Replacements in a nanobody directed at bacterial thioredoxin 1

Target, bacterial thioredoxin 1: MEEWKPDQLKQSLDNGDKVFLKLWKRGCGICKLSNSATDRMEKNNTHGLTFAKINVDDHPEMLDLAGTGSLPLFFVFADKEKKGMYTGFKGLEKLQEFVDESLS

Starting nanobody (VHH): DVQLVESGGGLVQPGGSLRLSCAYSGSNFRIIIMDWYRQAPGKERELVAGIYRNRRTGADSTNYADSVKGRFTISRDSAKNTVYLQMNSLKPEDTAVYYCNALVKRGRRVGLYWGQGTQVTVSS

Co-folded model of the target and the binder:
Amino acid sequence: MEEWKPDQLKQSLDNGDKVFLKLWKRGCGICKLSNSATDRMEKNNTHGLTFAKINVDDHPEMLDLAGTGSLPLFFVFADKEKKGMYTGFKGLEKLQEFVDESLS
Amino acid sequence: DVQLVESGGGLVQPGGSLRLSCAYSGSNFRIIIMDWYRQAPGKERELVAGIYRNRRTGADSTNYADSVKGRFTISRDSAKNTVYLQMNSLKPEDTAVYYCNALVKRGRRVGLYWGQGTQVTVSS
């Protein structure tokens, strides 16, 4: 997954891309646990998503996408808007289900 | 819905100053990030300056492109629903259409909004 700054998210949304976005921070154990699952999802990429992550220690404004919440946070964007939000990590199957439902 | 309207562009001599305004309007929304972008003819659109409210401190945080640091200042007047770009020491290479752009939250919806742009021309 590529590390983005917020302007890269805004440019991708402006292009009309489908985006899978992870918000993470340093020292987040659950964020680390999700890494292999999100790498597999990016490799298999059944929806033509652009996969990206943003570090909220460097970009705390990104937490406003959710209001508040525990990390990691996952978002699906399409058609220049947020289609879904998923908090935490409960395995690849649940996260893939979230993506599929967000885009259905 | 959310609308952004830029104003304050015009023709100015090198070394002059302009203040751009981005007035934002709509109901039940929150600006996550407000940015100024610019695009010169035949060039890609580039980020100029950005502003957001740090929720922990309550203070505004700002950032600038290297090409404008020390010359441009972004600021916010929340009472007037306006973000400003003060542009000092203008150069011919600052000639561009300037756009404001916002990432906005409305309830559970998050979306991207652009203004229509305002022309800045720096020429002797």

The site was largely helical. It combined an acidic stretch around target E61 and D64, nonpolar surface at target L13 and L65, the charged target residues K10 and D14, and a strand at target E81 and K82. All structures and binding effects described here were computed, and none was measured. Numbering is sequential along each chain, and residues not marked as the target's belong to the binder.

In the starting model, R30 in CDR1 and R55 in CDR2 formed salt bridges with target D64, while I32, I33 and Y52 gathered around target E61. D35 formed a salt bridge with target K10, and N101 hydrogen-bonded to the same lysine. In CDR3, V110 lay against target L65 and paired its backbone with that of target K82, while L112 covered target K10, L13 and D14.

The predicted outcome of Y52H+V110I+L112E was a less stable complex than the starting design formed. Y52 had rested against target P60 and E61, and the other two positions had supplied nonpolar CDR3 contacts. The mutant could not be placed reliably, so its contacts were unknown. A glutamate at 112 would plausibly be repelled by target D14 and suit target L13 poorly, but its effect was not isolated. The starting design was retained.

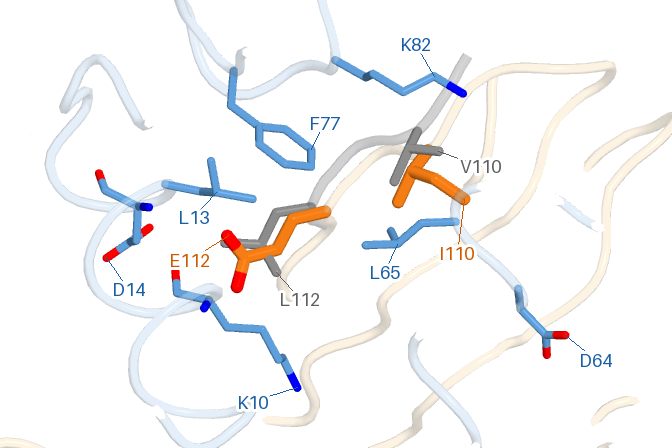
V110I and L112E laid onto the earlier pose near target L13, D14, L65 and K82, with old side chains gray, new ones orange and target residues blue. Dashes in these pictures mark polar contacts in a single prediction; some don't hold up in repeat predictions, and the text doesn't count them.

What R53W+R108P+G111R did was boost predicted binding. In CDR2, R53 had made no lasting contact, whereas W53 grazed target E61 and D64. P108 kept the backbone hydrogen bond to target K82 and may have stiffened CDR3. R111 lay against target E81, where glycine had only brushed target K80. The gain came despite loss of the salt bridge between R30 and target D64, and could not be assigned to one replacement. All three were carried forward.

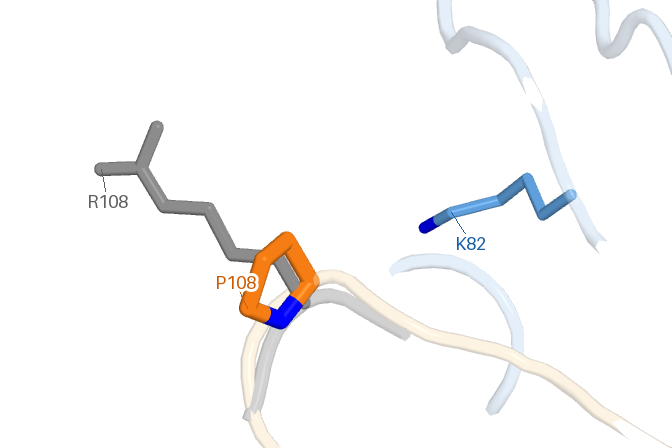
R108P beside target K82.

Following T57I, the binder was predicted to hold the target far more tightly. Neither threonine nor isoleucine at this CDR2 position made a persistent target contact. Elsewhere, framework Y37 gained a hydrogen bond to target K10, and D35 was no longer close to the like charge of target D7. An indirect effect on the loop or pose was possible, but local contacts did not explain the gain. T57I was kept.

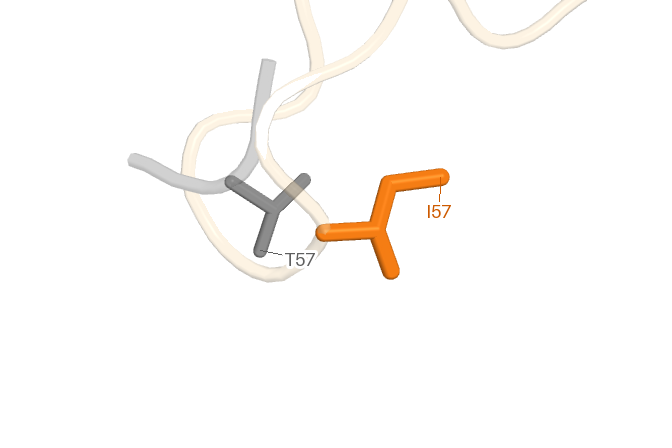
T57I, with no target residue near enough to be drawn.

Versus the best design so far, R30Y+R55M+L103Y+V110D was predicted to bind far worse. No dependable pose emerged. R30 had lightly touched target D64, and L103 in CDR3 had skimmed target L13, M62 and L65. Methionine could not preserve the salt bridge from R55 to target D64, and aspartate at 110 would put a charge against target L65. Either could have contributed, and the mutant was dropped.

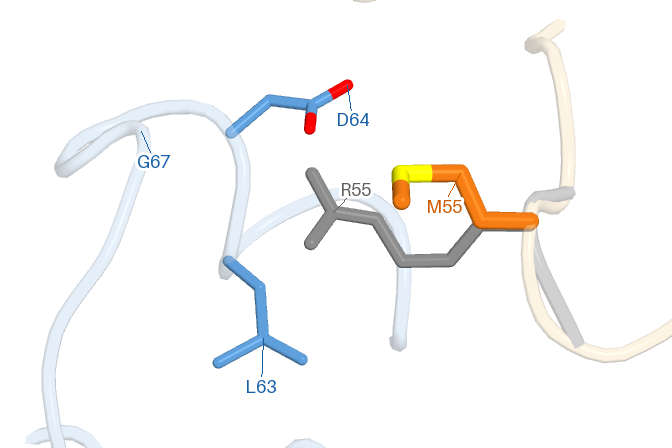
R55M laid onto the earlier pose, with target L63, D64 and G67.

The computed outcome of I33L+N54R was a strongly destabilized complex. I33 had contacted target E61, and leucine reached target K10 and M62 as well. In CDR2, R54 lost the faint contact that asparagine had made with target P60. L112 gained a backbone hydrogen bond with target K80, but Y37 lost its hydrogen bonds to target D7 and K10, and R55 its salt bridge to target D64. These polar losses may have outweighed the added packing. Neither replacement was kept.

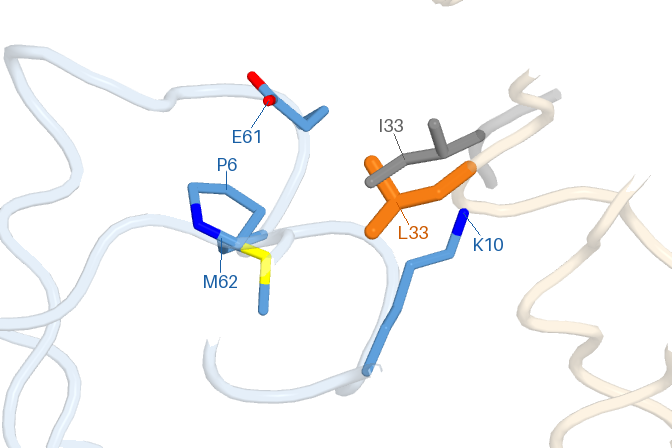
I33L among target P6, K10, E61 and M62.

In essence, I33F+Y52L+L112R reduced predicted binding sharply. I33 and Y52 had both leaned on target E61, and L112 had spanned target K10, L13 and D14. The new binding geometry was uncertain. Arginine at 112 would bring a positive charge beside target K10 and give up leucine's nonpolar fit, although the altered shapes at 33 and 52 could have mattered as much. The best design so far stood.

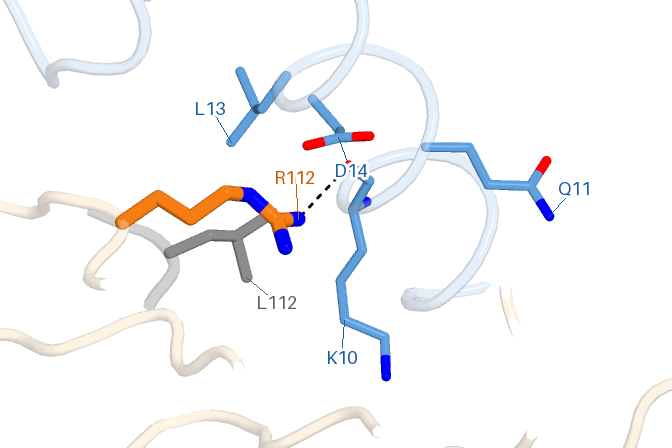
L112R with target K10, Q11, L13 and D14.

Following R56I+K105R, the modelled binder held the target more tightly. Position 56 in CDR2 contacted target P60 with either side chain. The clearer change was in CDR3, where K105 had sat near the like charge of target K82. R105 instead hydrogen-bonded to the backbone of target D64 and lay along target L65 and A66. Arginine's longer reach may have helped, though it was not tested alone. Both replacements were carried forward.

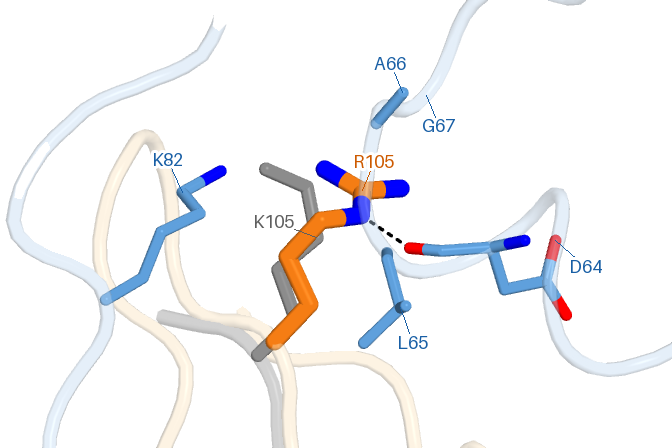
K105R with target D64, L65, A66, G67 and K82.

Against the best design so far, I33Q was expected to bind far worse. Isoleucine had sat against target E61, whereas glutamine made only glancing contact with target K10 and E61. L112 also lost its contact with target L13. This single replacement suggested that a compact nonpolar side chain at 33 helped seat the wider interface, even among charged neighbours. I33 stayed.

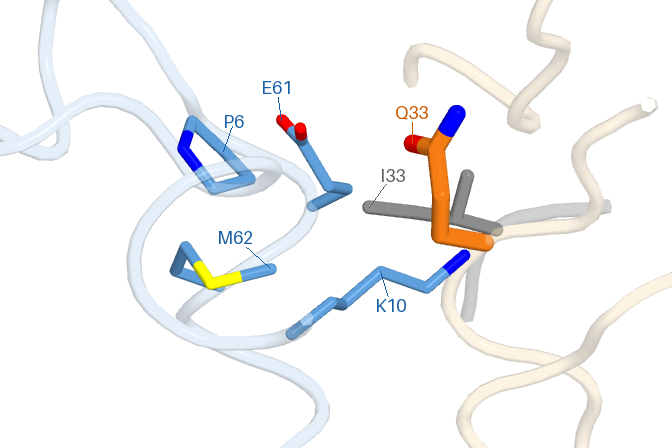
I33Q with target P6, K10, E61 and M62.

For D35M+Y52L+R55K+V110R, the predicted outcome was a much less stable complex. The mutant had no trustworthy placement. Methionine removed the charge with which D35 had paired with target K10, and arginine at 110 put a long, charged chain where valine had nestled among target L65, F77 and K82. Both were plausible costs. The contacts of Y52 with target E61 and R55 with target L63 may also have suffered. The mutant was set aside.

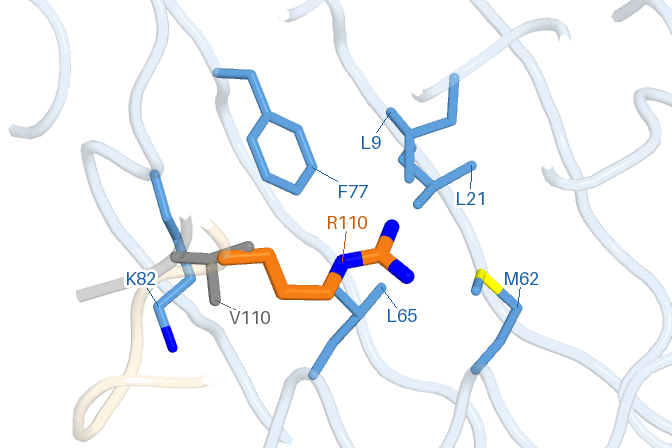
V110R laid onto the earlier pose, with target residues including L65, F77 and K82.

What D35L+I56T+R111S did was greatly reduce computed binding. L35 still touched target K10 but could not form the salt bridge. T56 kept only a faint contact with target P60, and S111 just brushed target K80 and E81, where arginine had rested on the glutamate. I33 gained target M62, but I32 lost target E61 and framework W114 lost its hydrogen bond to target D14. Several weakened contacts probably added up, and none of the replacements was kept.

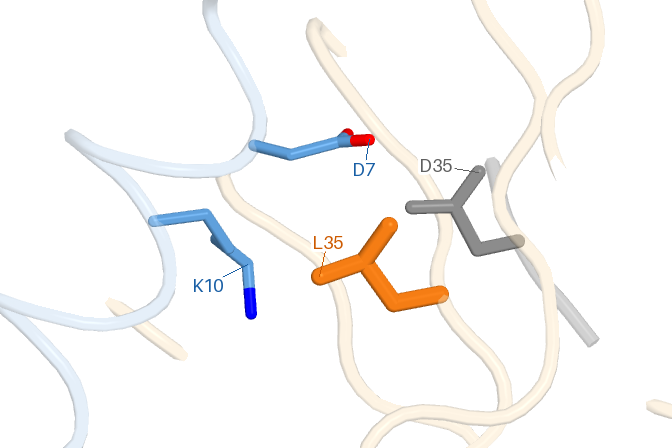
D35L beside target D7 and K10.

Following R30K+I56R+R105K+R111G, the nanobody was predicted to bind more tightly. K30 preserved the salt bridge to target D64 that R30 had by then regained. The other three replacements restored starting residues. R56 kept target P60 and added contact with target D58, including a hydrogen bond to its backbone. K105 touched target D64 but gave up arginine's hydrogen bond and again sat near target K82, while G111 only grazed target K80 and E81.

CDR1 also shifted its contacts. I33 settled against target P6 and K10, and D35 against that lysine, while I32 lost its packing with target E61, D64 and L65. Since residues from earlier improved mutants were undone here, their value probably depended on context or had been small. This mutant became the best design so far.

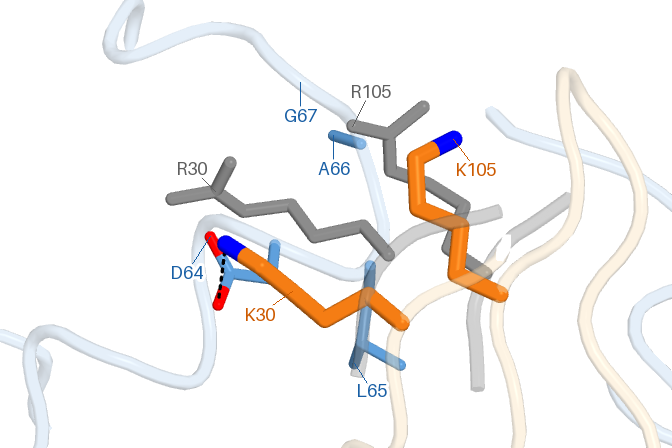
R105K and R30K with target D64, L65, A66 and G67.

Compared with the best design so far, N54R+L103E bound far worse in the prediction. N54 had been at the fringe of target D58, H59 and E61, while L103 now lay against target K10 and L13. No reliable pose was found. Partly burying a glutamate beside target L13 may have cost more than the nearby lysine could repay, but N54R had also appeared in an earlier weakened mutant. Both were discarded.

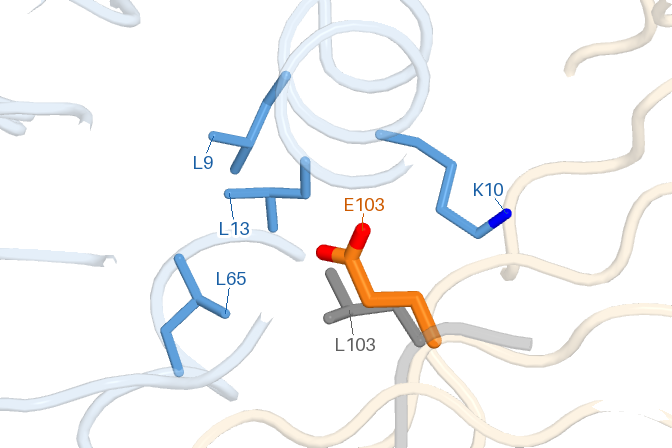
L103E laid onto the earlier pose, with target L9, K10, L13 and L65.

The modelled outcome of I33P+R55E+R56K+V110S was a large destabilization of the complex. I33 had contacted target P6 and K10, the two arginines had covered target D58, P60 and E61, and V110 had met target L65 and K82. The new contacts could not be established. Glutamate at 55 would face an acidic stretch, proline might distort CDR1, and serine would offer less nonpolar surface. None was carried forward.

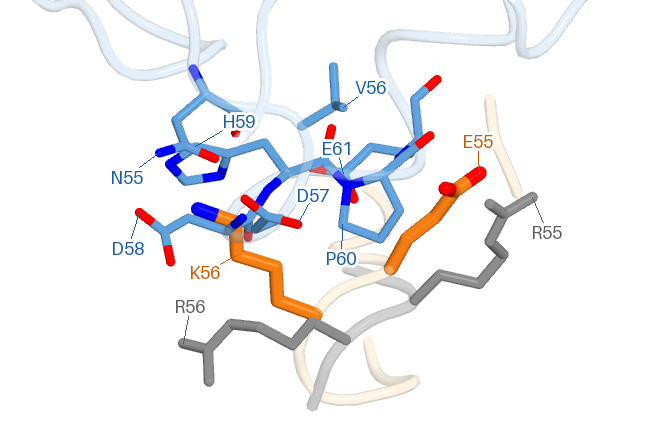
R56K and R55E laid onto the earlier pose, along target N55 through E61.

Put simply, I32L+N101Y+V110Q+L112A cut predicted binding severely. I32 had only skimmed target M62 and L65, but N101 had hydrogen-bonded to target K10, and V110 and L112 had combined side-chain packing with backbone bonds to target K82 and K80, respectively. The pose was unresolved. Making 110 polar while shortening 112 plausibly weakened the hold on target L65 and L13. The best design so far was unchanged.

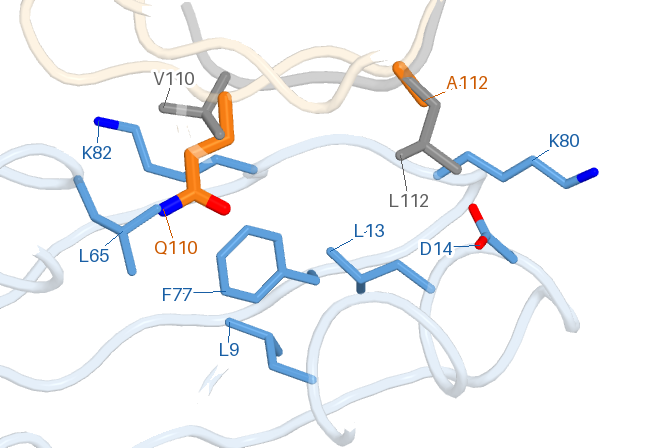
V110Q and L112A laid onto the earlier pose, near target L13, D14, L65, F77, K80 and K82.

Following N101T+L112Y, the binder was expected to hold the target far less tightly. The shorter T101 lost the hydrogen bond to target K10. Y112 still covered target K10, L13 and D14, but lost both the packing and the backbone bond with target K80. I33 left target P6 and D35 sat less closely against target K10. New contacts with target E61, D64 and F77 apparently did not compensate, and the pair was dropped.

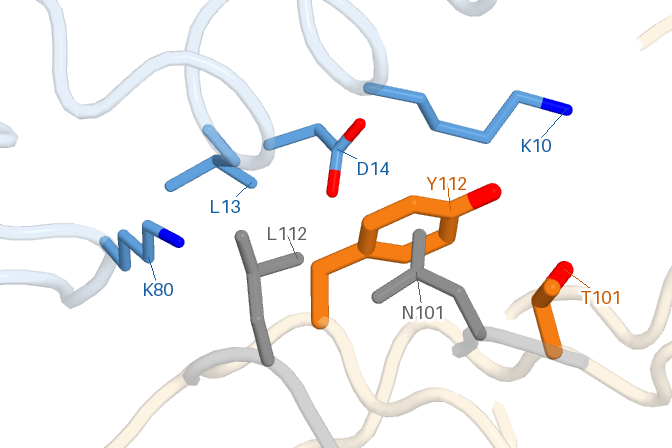
L112Y and N101T with target K10, L13, D14 and K80.

Versus the best design so far, G111Y was computed to bind far worse. Glycine had lightly touched target K80 and E81, and tyrosine found no stable contact. I32 regained target E61, D64 and L65, while I33 and D35 lost their packing against target K10. Arginine had been accommodated at 111 earlier, so size alone was an unlikely explanation. The ring may instead have shifted how the binder sat. G111 was retained.

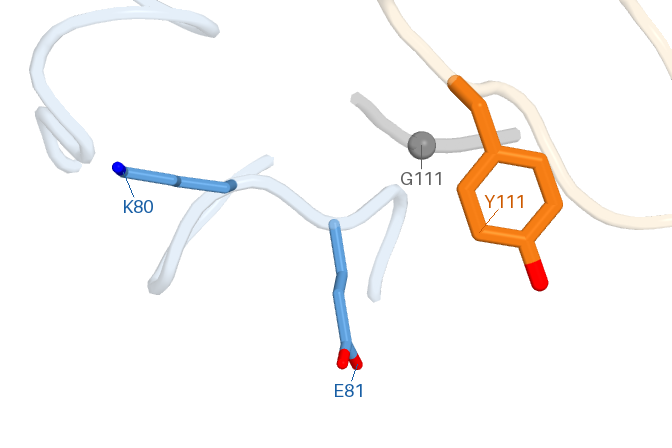
G111Y near target K80 and E81.

The predicted outcome of I32V+R56Y+L103Q+L112V was a far less stable complex. Its geometry remained uncertain. I32 had made only marginal contact, but R56 had bonded to the backbone of target D58, and both leucines had lain against target K10 and L13. Losing the arginine and thinning that nonpolar cover were plausible causes that could not be separated. The mutant was not kept.

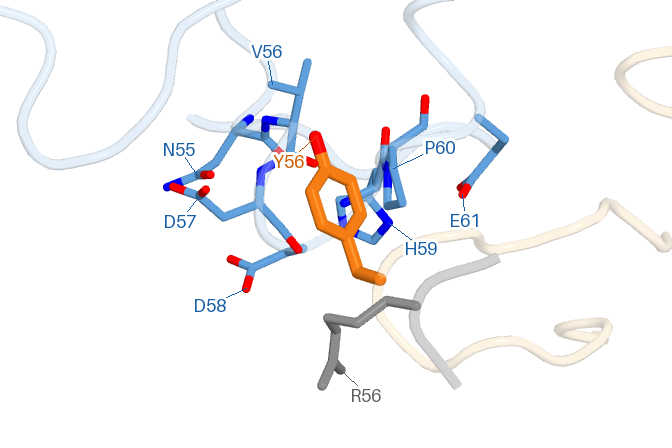
R56Y laid onto the earlier pose, along target N55 through E61.

The best design overall was the starting nanobody with R30K+R53W+T57I+R108P. It was predicted to bind far better than the start, with a confidently modelled interface.

Final sequence: DVQLVESGGGLVQPGGSLRLSCAYSGSNFKIIIMDWYRQAPGKERELVAGIYWNRRIGADSTNYADSVKGRFTISRDSAKNTVYLQMNSLKPEDTAVYYCNALVKRGPRVGLYWGQGTQVTVSS

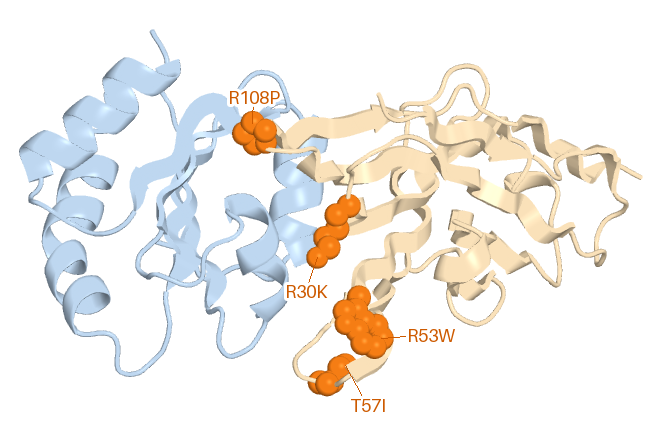
The whole final complex, with the target pale blue, the binder pale orange and side chains that differ from the start as orange spheres.

Taken together, the predictions favored aliphatic CDR3 side chains over the target's nonpolar surface, with L103 and L112 at target L13 and V110 at target L65. Backbone hydrogen bonds from P108, V110 and L112 tied this loop to target K80 and K82. Around target K10, they favored an acid at 35, a hydrogen-bonding asparagine at 101 and isoleucine at 33. The acidic stretch from target D58 to D64 suited basic residues at 30, 55 and 56, with aromatic Y52 alongside. Isoleucine at 57 gave the only gain traced to a single replacement, although it made no lasting target contact.

The predictions disfavored glutamine at 33 and tyrosine at 111, each tested alone. On the less direct evidence of combined replacements, they also argued against charged or polar residues at 103, 110 and 112, removing the partners of target K10, and placing an acid at 55. Even conservative changes at 33, 110 and 112 appeared only in mutants with weaker predicted binding, so shape probably mattered there as well as nonpolar character.